# Redesigning a nanobody against PyrR

The target is the bacterial bifunctional protein PyrR: MNDPLDASALLDQLTTGLTHWLTESHRPDPLMVGIHTGGAWVAEQLHTRLGFKEPLGRLDIAFYRDDFTRIGMHPLVRPSQLPFEIEGRHLVLVDDVLHTGRTIRAALNELFDYGRPASVALAVLIDRGGRELPIVADVIGTMLELPPEQHIKLSGPEPLALAYVKRGTGRENEH

The starting nanobody, numbered sequentially along its chain, is: QVQLQESGGGLVQAGGSLRLSCAASGNIDDIVLMGWYRQAPGKEREFVAAINTGGFAFYADSVKGRFTISRDNAKNTVYLQMNSLKPEDTAVYYCASGLFRYWGQGTQVTVSS

A model of the two together, with the target as the first chain:
Amino acid sequence: MNDPLDASALLDQLTTGLTHWLTESHRPDPLMVGIHTGGAWVAEQLHTRLGFKEPLGRLDIAFYRDDFTRIGMHPLVRPSQLPFEIEGRHLVLVDDVLHTGRTIRAALNELFDYGRPASVALAVLIDRGGRELPIVADVIGTMLELPPEQHIKLSGPEPLALAYVKRGTGRENEH
Amino acid sequence: QVQLQESGGGLVQAGGSLRLSCAASGNIDDIVLMGWYRQAPGKEREFVAAINTGGFAFYADSVKGRFTISRDNAKNTVYLQMNSLKPEDTAVYYCASGLFRYWGQGTQVTVSS
């Protein structure tokens, strides 16, 4: 058993960290995009707390993950989930848990099909390590070093709750 | 298009209290988050506290338990109640809003030992 996870406290830390980061980075009028499902739940809380001008964007990356790997081409059809143009804009991409970086790679592929943002920053509730791509978050709630057999699952949307789960059961890691 | 006016700064002895106010005026329809930063001489500006229109408040670790931010939405005014003040709290305190697009001129808080 690892230390208990307090999703509310980590969300508060992420809120504070993102506020500071946005102020320091001089990126005006940022847009926020959450990765379904847990990332979108986290993003909704951040978006509401900070008062972003534009509505929250949401990405469903399951289509890109499968098609991108198998055929090596970008998809012909894009989800209509971004209520704004991203061209030349500064984006904050939000996910719940950063692990291998593969989810973030898929999200970036989808975003760049919509346009060419000026920047994309990454905020995650937990960085659990185990990177397989050179991906790093700009803001985190906390960093945890977990063995390969353990994962973290976020449940929600209300309340947000975090739990450790074991790899190999399959139940907690299905898409 | 948004103006922020701070008040309430001054000189106080360590252990004392001050209450800062910041009133927002102008085109305030988009103002959700209002808060405070501070800058001590020779240091970088640092976050202190913020509050949104729904009453959610969050604080820097250095001030938790001593400072309380509150908001009067009808007046578009936020207040920073600063208790148990320490010499380390000496700084110019700046009000900020609009995802920190708008900044006040600052008010000096000096805490003497």
């Amino acid at each position: 058993m690892n230390d208990p996870l307090d999703a509310s406290a980590l969300l508060d830390q992420l809120t504070t960290g993102l506020t500071h980061w946005l102020t320091e980075s001089h990126r005006p009028d940022p847009l926020m995009v959450g990765i379904h499902t847990g990332g979108a739940w986290v993003a909704e809380q951040l978006h509401t707390r900070l008062g972003f001008k534009e509505p929250l964007g949401r990405l469903d990356i399951a289509f890109y993950r499968d098609d991108f790997t198998r055929i090596g081409m970008h998809p012909l059809v894009r989800p209509s989930q971004l209520p704004f143009e991203i061209e030349g804009r500064h984006l904050v991409l939000v996910d719940d848990v950063l692990h291998t970086g593969r989810t973030i790679r898929a999200a970036l592929n989808e975003l760049f099909d919509y346009g060419r943002p000026a920047s994309v920053a990454l905020a995650v509730l937990i960085d659990r390590g185990g990177r397989e791509l050179p991906i790093v978050a700009d803001v985190i709630g906390t960093m945890l070093e977990l063995p390969p057999e353990q994962h973290i699952k976020l449940s929600g949307p209300e309340p947000l709750a975090l739990a450790y789960v074991k790899r190999g059961t399959g139940r907690e890691n299905e898409h | 298009q948004v103006q922020l006016q701070e008040s309430g700064g001054g000189l106080v002895q360590a252990g004392g209290s001050l209450r800062l106010s910041c009133a927002a005026s102008g085109n305030i329809d988009d103002i959700v988050l209002m808060g405070w930063y501070r800058q001590a001489p020779g240091k970088e500006r640092e976050f202190v506290a913020a509050i949104n229109t729904g009453g959610f408040a969050f604080y820097a670790d250095s001030v938790k338990g001593r400072f309380t931010i509150s908001r009067d939405n009808a007046k578009n005014t936020v207040y920073l109640q600063m208790n148990s003040l320490k010499p380390e709290d000496t700084a110019v305190y700046y009000c900020a809003s609009g995802l920190f697009r708008y900044w006040g001129q600052g008010t000096q808080v000096t805490v003497s030992s």

All structures and effects here are computed, not measured, with each effect resting on how favorably a predicted interface is rated.

## 1. Position 56

What does F to Y at position 56, in the binder's CDR2, do? The predicted effect is positive. F56 rests against the target's D12 and R49, while Y56 keeps touching R49 and hydrogen-bonds to both. A hydroxyl probably suits these charged neighbors better than a bare ring edge. This design becomes the baseline.

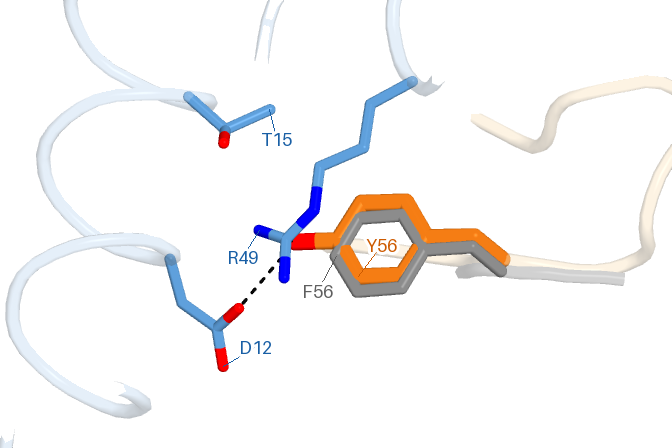
F to Y at position 56 beside target D12, T15 and R49, with the old side chain gray, the new one orange and target residues blue. Each close-up shows one of several predicted models, with close polar atoms joined by dashes; the text follows the consensus of the predictions, so the two can differ.

## 2. Position 99

Does L to I at position 99, in CDR3, matter? The modelled interaction is essentially unchanged. Both side chains touch the target's L50 and F52, and isoleucine trades P30 for L22. This hydrophobic patch seems to accept either shape. The baseline keeps L99.

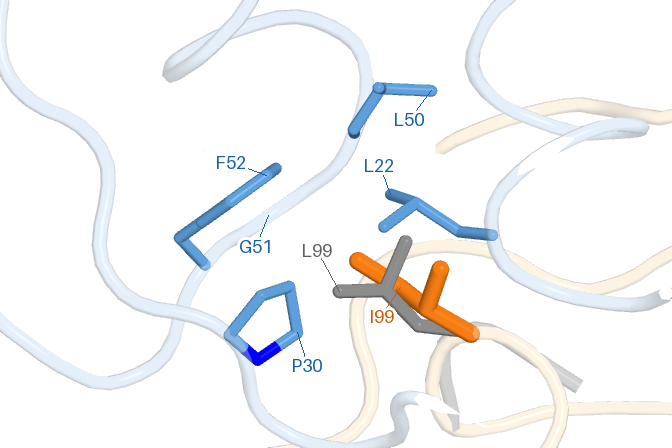
L to I at position 99, with target L22, P30, L50, G51 and F52.

## 3. Positions 58, 99 and 100

What about F to Y at position 58, L to Y at position 99 and F to I at position 100 together? The predicted effect is strongly negative, so the baseline stands. In it, F58 covers the target's T15, T16, T19 and L50, L99 occupies the hydrophobic patch, and F100 meets T19 and T23. The variant cannot be placed reliably, and no single change can be blamed.

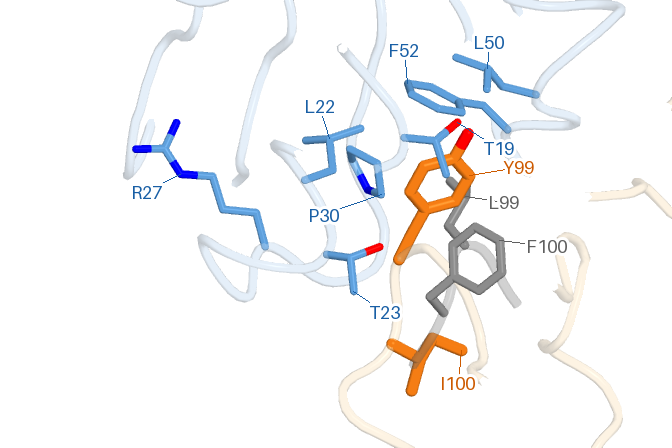
L to Y at position 99 and F to I at position 100, near target T19, T23, L50 and F52.

## 4. Position 99

How does L to F at position 99 fare? It is predicted to diminish binding and is dropped. The ring keeps leucine's contacts with the target's P30, L50 and F52 and adds L22. Touching more need not mean fitting better, and the ring may be too bulky or rigid here.

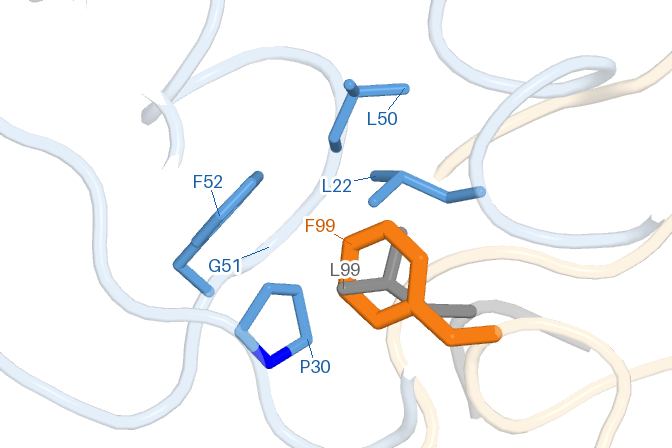
L to F at position 99, with target L22, P30, L50 and F52.

## 5. Positions 58, 59 and 100

Suppose we combine F to W at position 58, Y to I at position 59 and F to L at position 100? The modelled interaction gets much weaker, and the baseline stays. Y59 only grazes the target's T16, but both rings flanking T19 are replaced too. Their loss is a plausible cause, though no dependable arrangement emerges to confirm it.

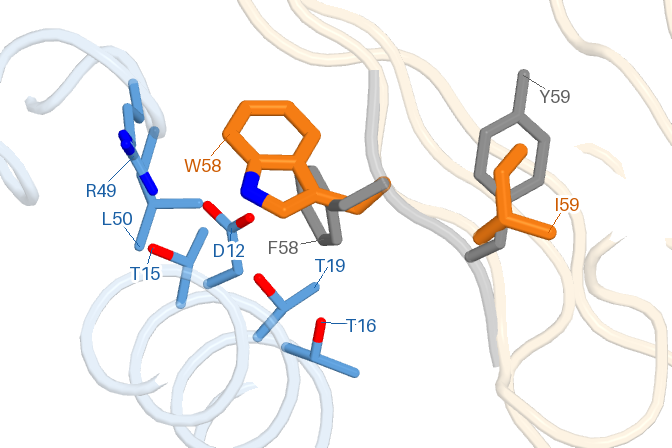
F to W at position 58 and Y to I at position 59, overlaid on the baseline pose near target T15, T16 and T19.

## 6. Position 99

Where does L to Q at position 99 lead? The predicted effect is negative, so L99 remains. Glutamine still touches the target's P30 and F52, but exchanges nonpolar contact with L50 for hydrogen bonds to the backbone of L50 and G51. These probably do not repay the cost of taking an amide out of water.

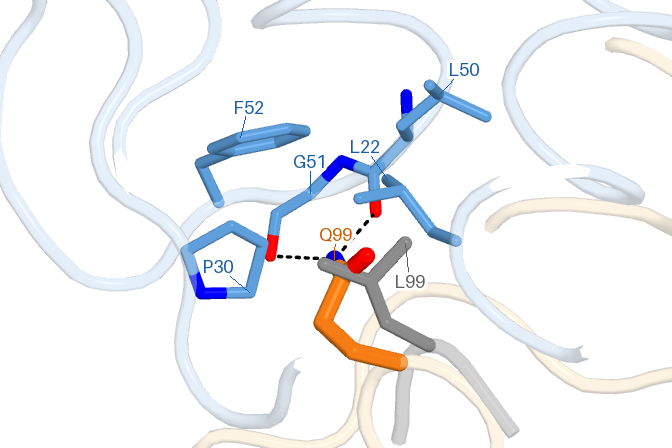
L to Q at position 99, with target P30, L50, G51 and F52.

## 7. Position 56

What follows from Y to R at position 56? It is predicted to diminish binding sharply and is discarded. Y56 hydrogen-bonds to the target's D12 and R49, whereas the arginine variant finds no trustworthy placement. Arginine could pair with D12, but repulsion from R49 and loss of the ring may outweigh that.

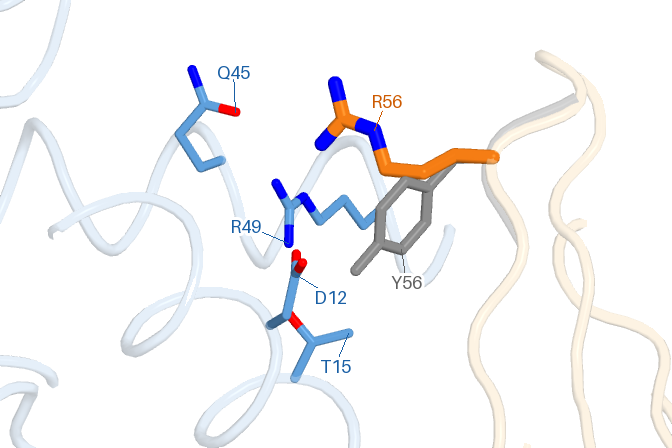
Y to R at position 56, overlaid on the baseline pose near target D12 and R49.

## 8. Position 58

What happens with F to H at position 58? The modelled interaction gets weaker, and F58 stays. Histidine still touches the target's T15 and T16 and now hydrogen-bonds to T19, but loses L50. Even with a new salt bridge from binder D30 to target K53, the smaller, more polar ring seems a poor exchange.

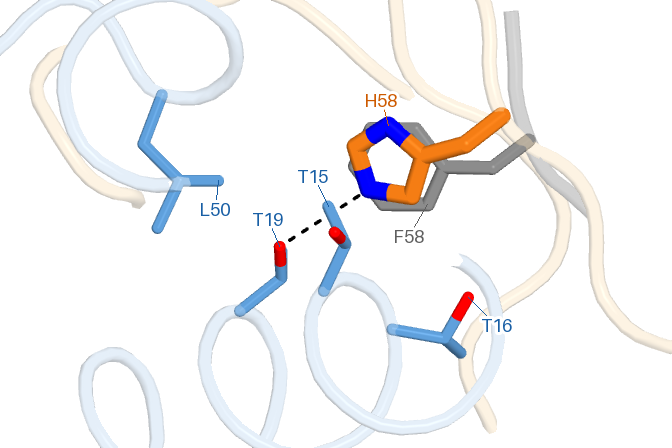
F to H at position 58, with target T15, T16, T19 and L50.

## 9. Positions 54, 99 and 101

How do G to D at position 54, L to I at position 99 and R to Q at position 101 act together? They are predicted to boost binding, and all enter the baseline. D54 brushes the target's T48, where glycine had no lasting contact, and I99 again reaches L22. Q101 leans on target P28, giving up arginine's salt bridge with target D29 but also its closeness to the positive K53. Binder L33 loses contact with L50.

Since I99 alone was neutral, relieving that repulsion or adding D54 may matter, but neither is tested separately.

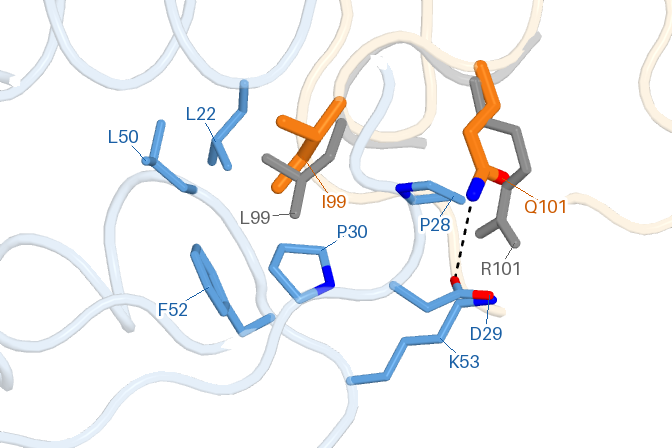
L to I at position 99 and R to Q at position 101, near target L22, P28, D29, L50 and K53.

## 10. Position 58

And F to L at position 58? The predicted effect is negative, leaving the baseline as it is. Leucine keeps the target's T15 and T16 and gains D12 but loses T19, while binder Y37 loses its hydrogen bond to target H20. Hydrophobicity alone apparently cannot replace a flat ring across these threonines.

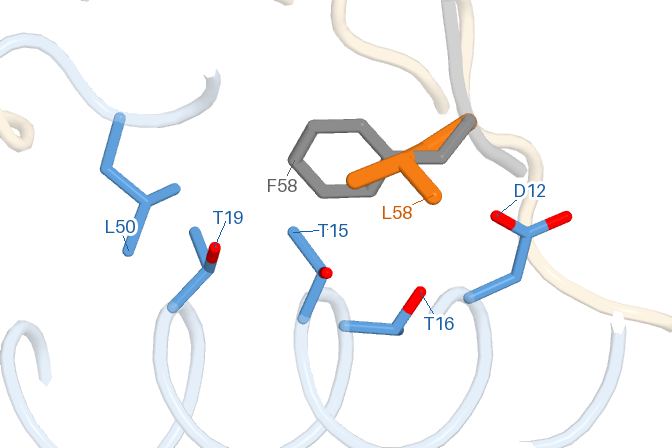
F to L at position 58, with target D12, T15, T16 and T19.

## 11. Positions 56, 58 and 100

What if Y to S at position 56, F to M at position 58 and F to T at position 100 come at once? The modelled interaction gets far weaker, and none is kept. The rings that met the target's D12, R49 and threonines from T15 to T23 all disappear, and no convincing complex forms. Lost aromatic surface is a likely reason, though individual shares are unknown.

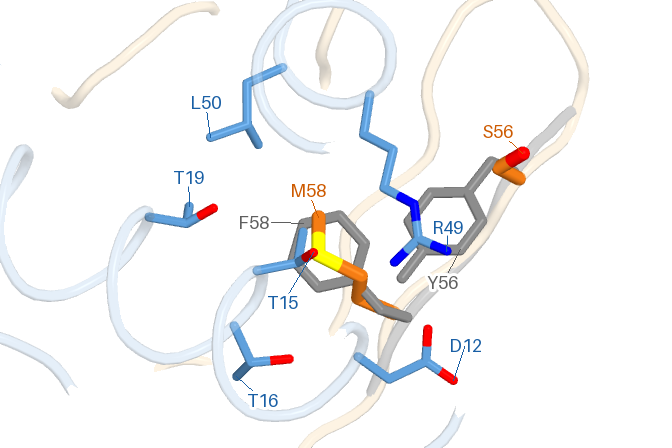
Y to S at position 56 and F to M at position 58, overlaid on the baseline pose near target D12, T15, T16, T19 and R49.

## 12. Position 28

What comes of I to D at position 28, in CDR1? The modelled interaction gets stronger, and D28 joins the baseline. Neither residue makes steady contact with the target. Binder L33 regains target L50, while binder D30 comes near the like-charged target D29. The loop may settle differently, but the contacts do not clearly explain the gain.

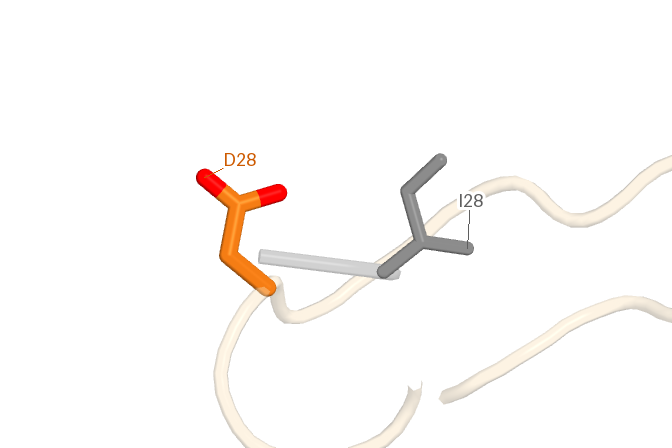
I to D at position 28, with no target residue near enough to draw.

## 13. Position 56

How does Y to W at position 56 compare? The predicted effect is strongly negative, so Y56 is retained. Tryptophan lies against the target's D12, T15 and R49 but makes none of tyrosine's hydrogen bonds, and binder Y37 switches its hydrogen bond from target H20 to T23. The missing hydroxyl and extra bulk may both contribute.

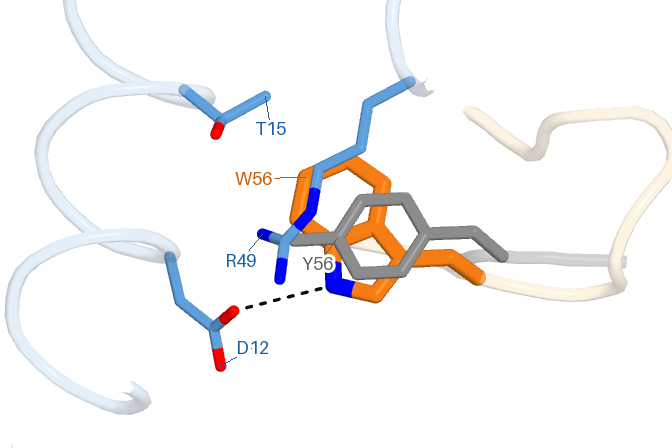
Y to W at position 56, with target D12, T15 and R49.

## 14. Position 58

What does F to N at position 58 bring? It is predicted to diminish binding greatly and is set aside. Phenylalanine's spread over the target's T15, T16, T19 and L50 shrinks to a hydrogen bond with T16, and binder Y56 loses T15. As with histidine, polar bonding seems unable to replace broad nonpolar contact.

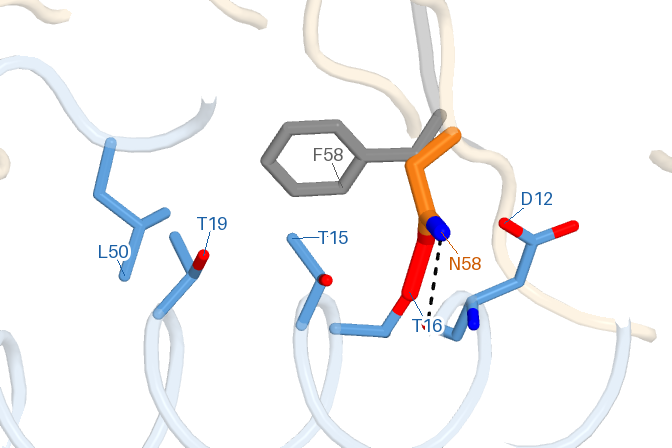
F to N at position 58, with target T15, T16, T19 and L50.

## 15. Positions 52, 56 and 100

What results from N to G at position 52, Y to F at position 56 and F to T at position 100? The modelled interaction gets much weaker, and the baseline holds. G52 lacks asparagine's hydrogen bond to the backbone of target R49. F56 still touches D12 and R49 without hydrogen bonding, reversing step 1, and T100 loses hold of T19 and T23. The nanobody also shifts, and its R45 loses a salt bridge with target E24, so the cost cannot be apportioned.

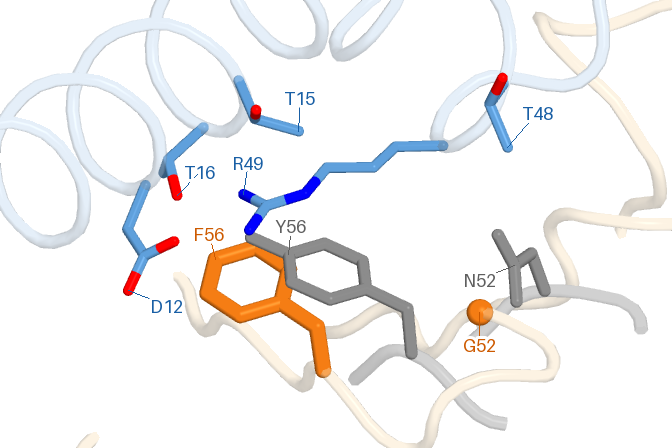
N to G at position 52 and Y to F at position 56, near target D12, T15, T48 and R49.

## What does PyrR want from a binder?

The best design comes from step 12 and carries D28, D54, Y56, I99 and Q101. Its interface is confidently modelled, and its predicted binding is far stronger than at the start.

Its sequence is: QVQLQESGGGLVQAGGSLRLSCAASGNDDDIVLMGWYRQAPGKEREFVAAINTDGYAFYADSVKGRFTISRDNAKNTVYLQMNSLKPEDTAVYYCASGIFQYWGQGTQVTVSS

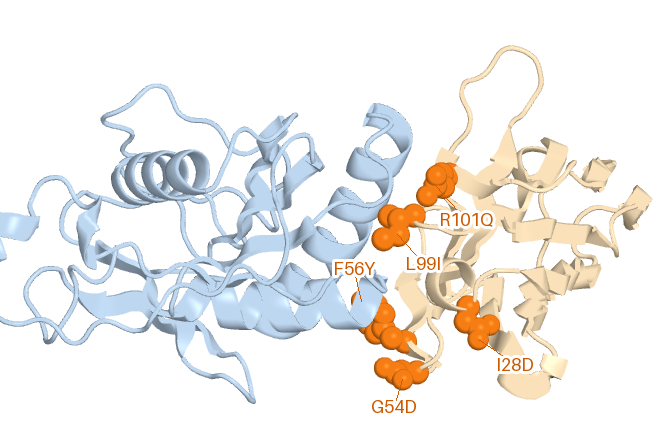
The final complex, with the target pale blue, the binder pale orange and side chains that differ from the start as orange spheres.

The predictions favor tyrosine at binder position 56, hydrogen-bonding to the target's D12 and R49, and phenylalanine at 58, spanning T15, T16, T19 and L50. At 99 they favor leucine or isoleucine against L50 and F52. F100, on the target's T19 and T23, and N52, at its R49 backbone, look worth keeping, although they are only replaced in combinations. The framework adds contacts through Y37, R45, F47 and W103. Around the edge, D28 is favored, while D54 and Q101 are supported only jointly with I99.

The predictions disfavor arginine or tryptophan at 56, smaller or more polar residues at 58, and phenylalanine or glutamine at 99. Hydrogen bonds appear to help here when added to a well-fitting side chain, but not when they come at the expense of nonpolar contact.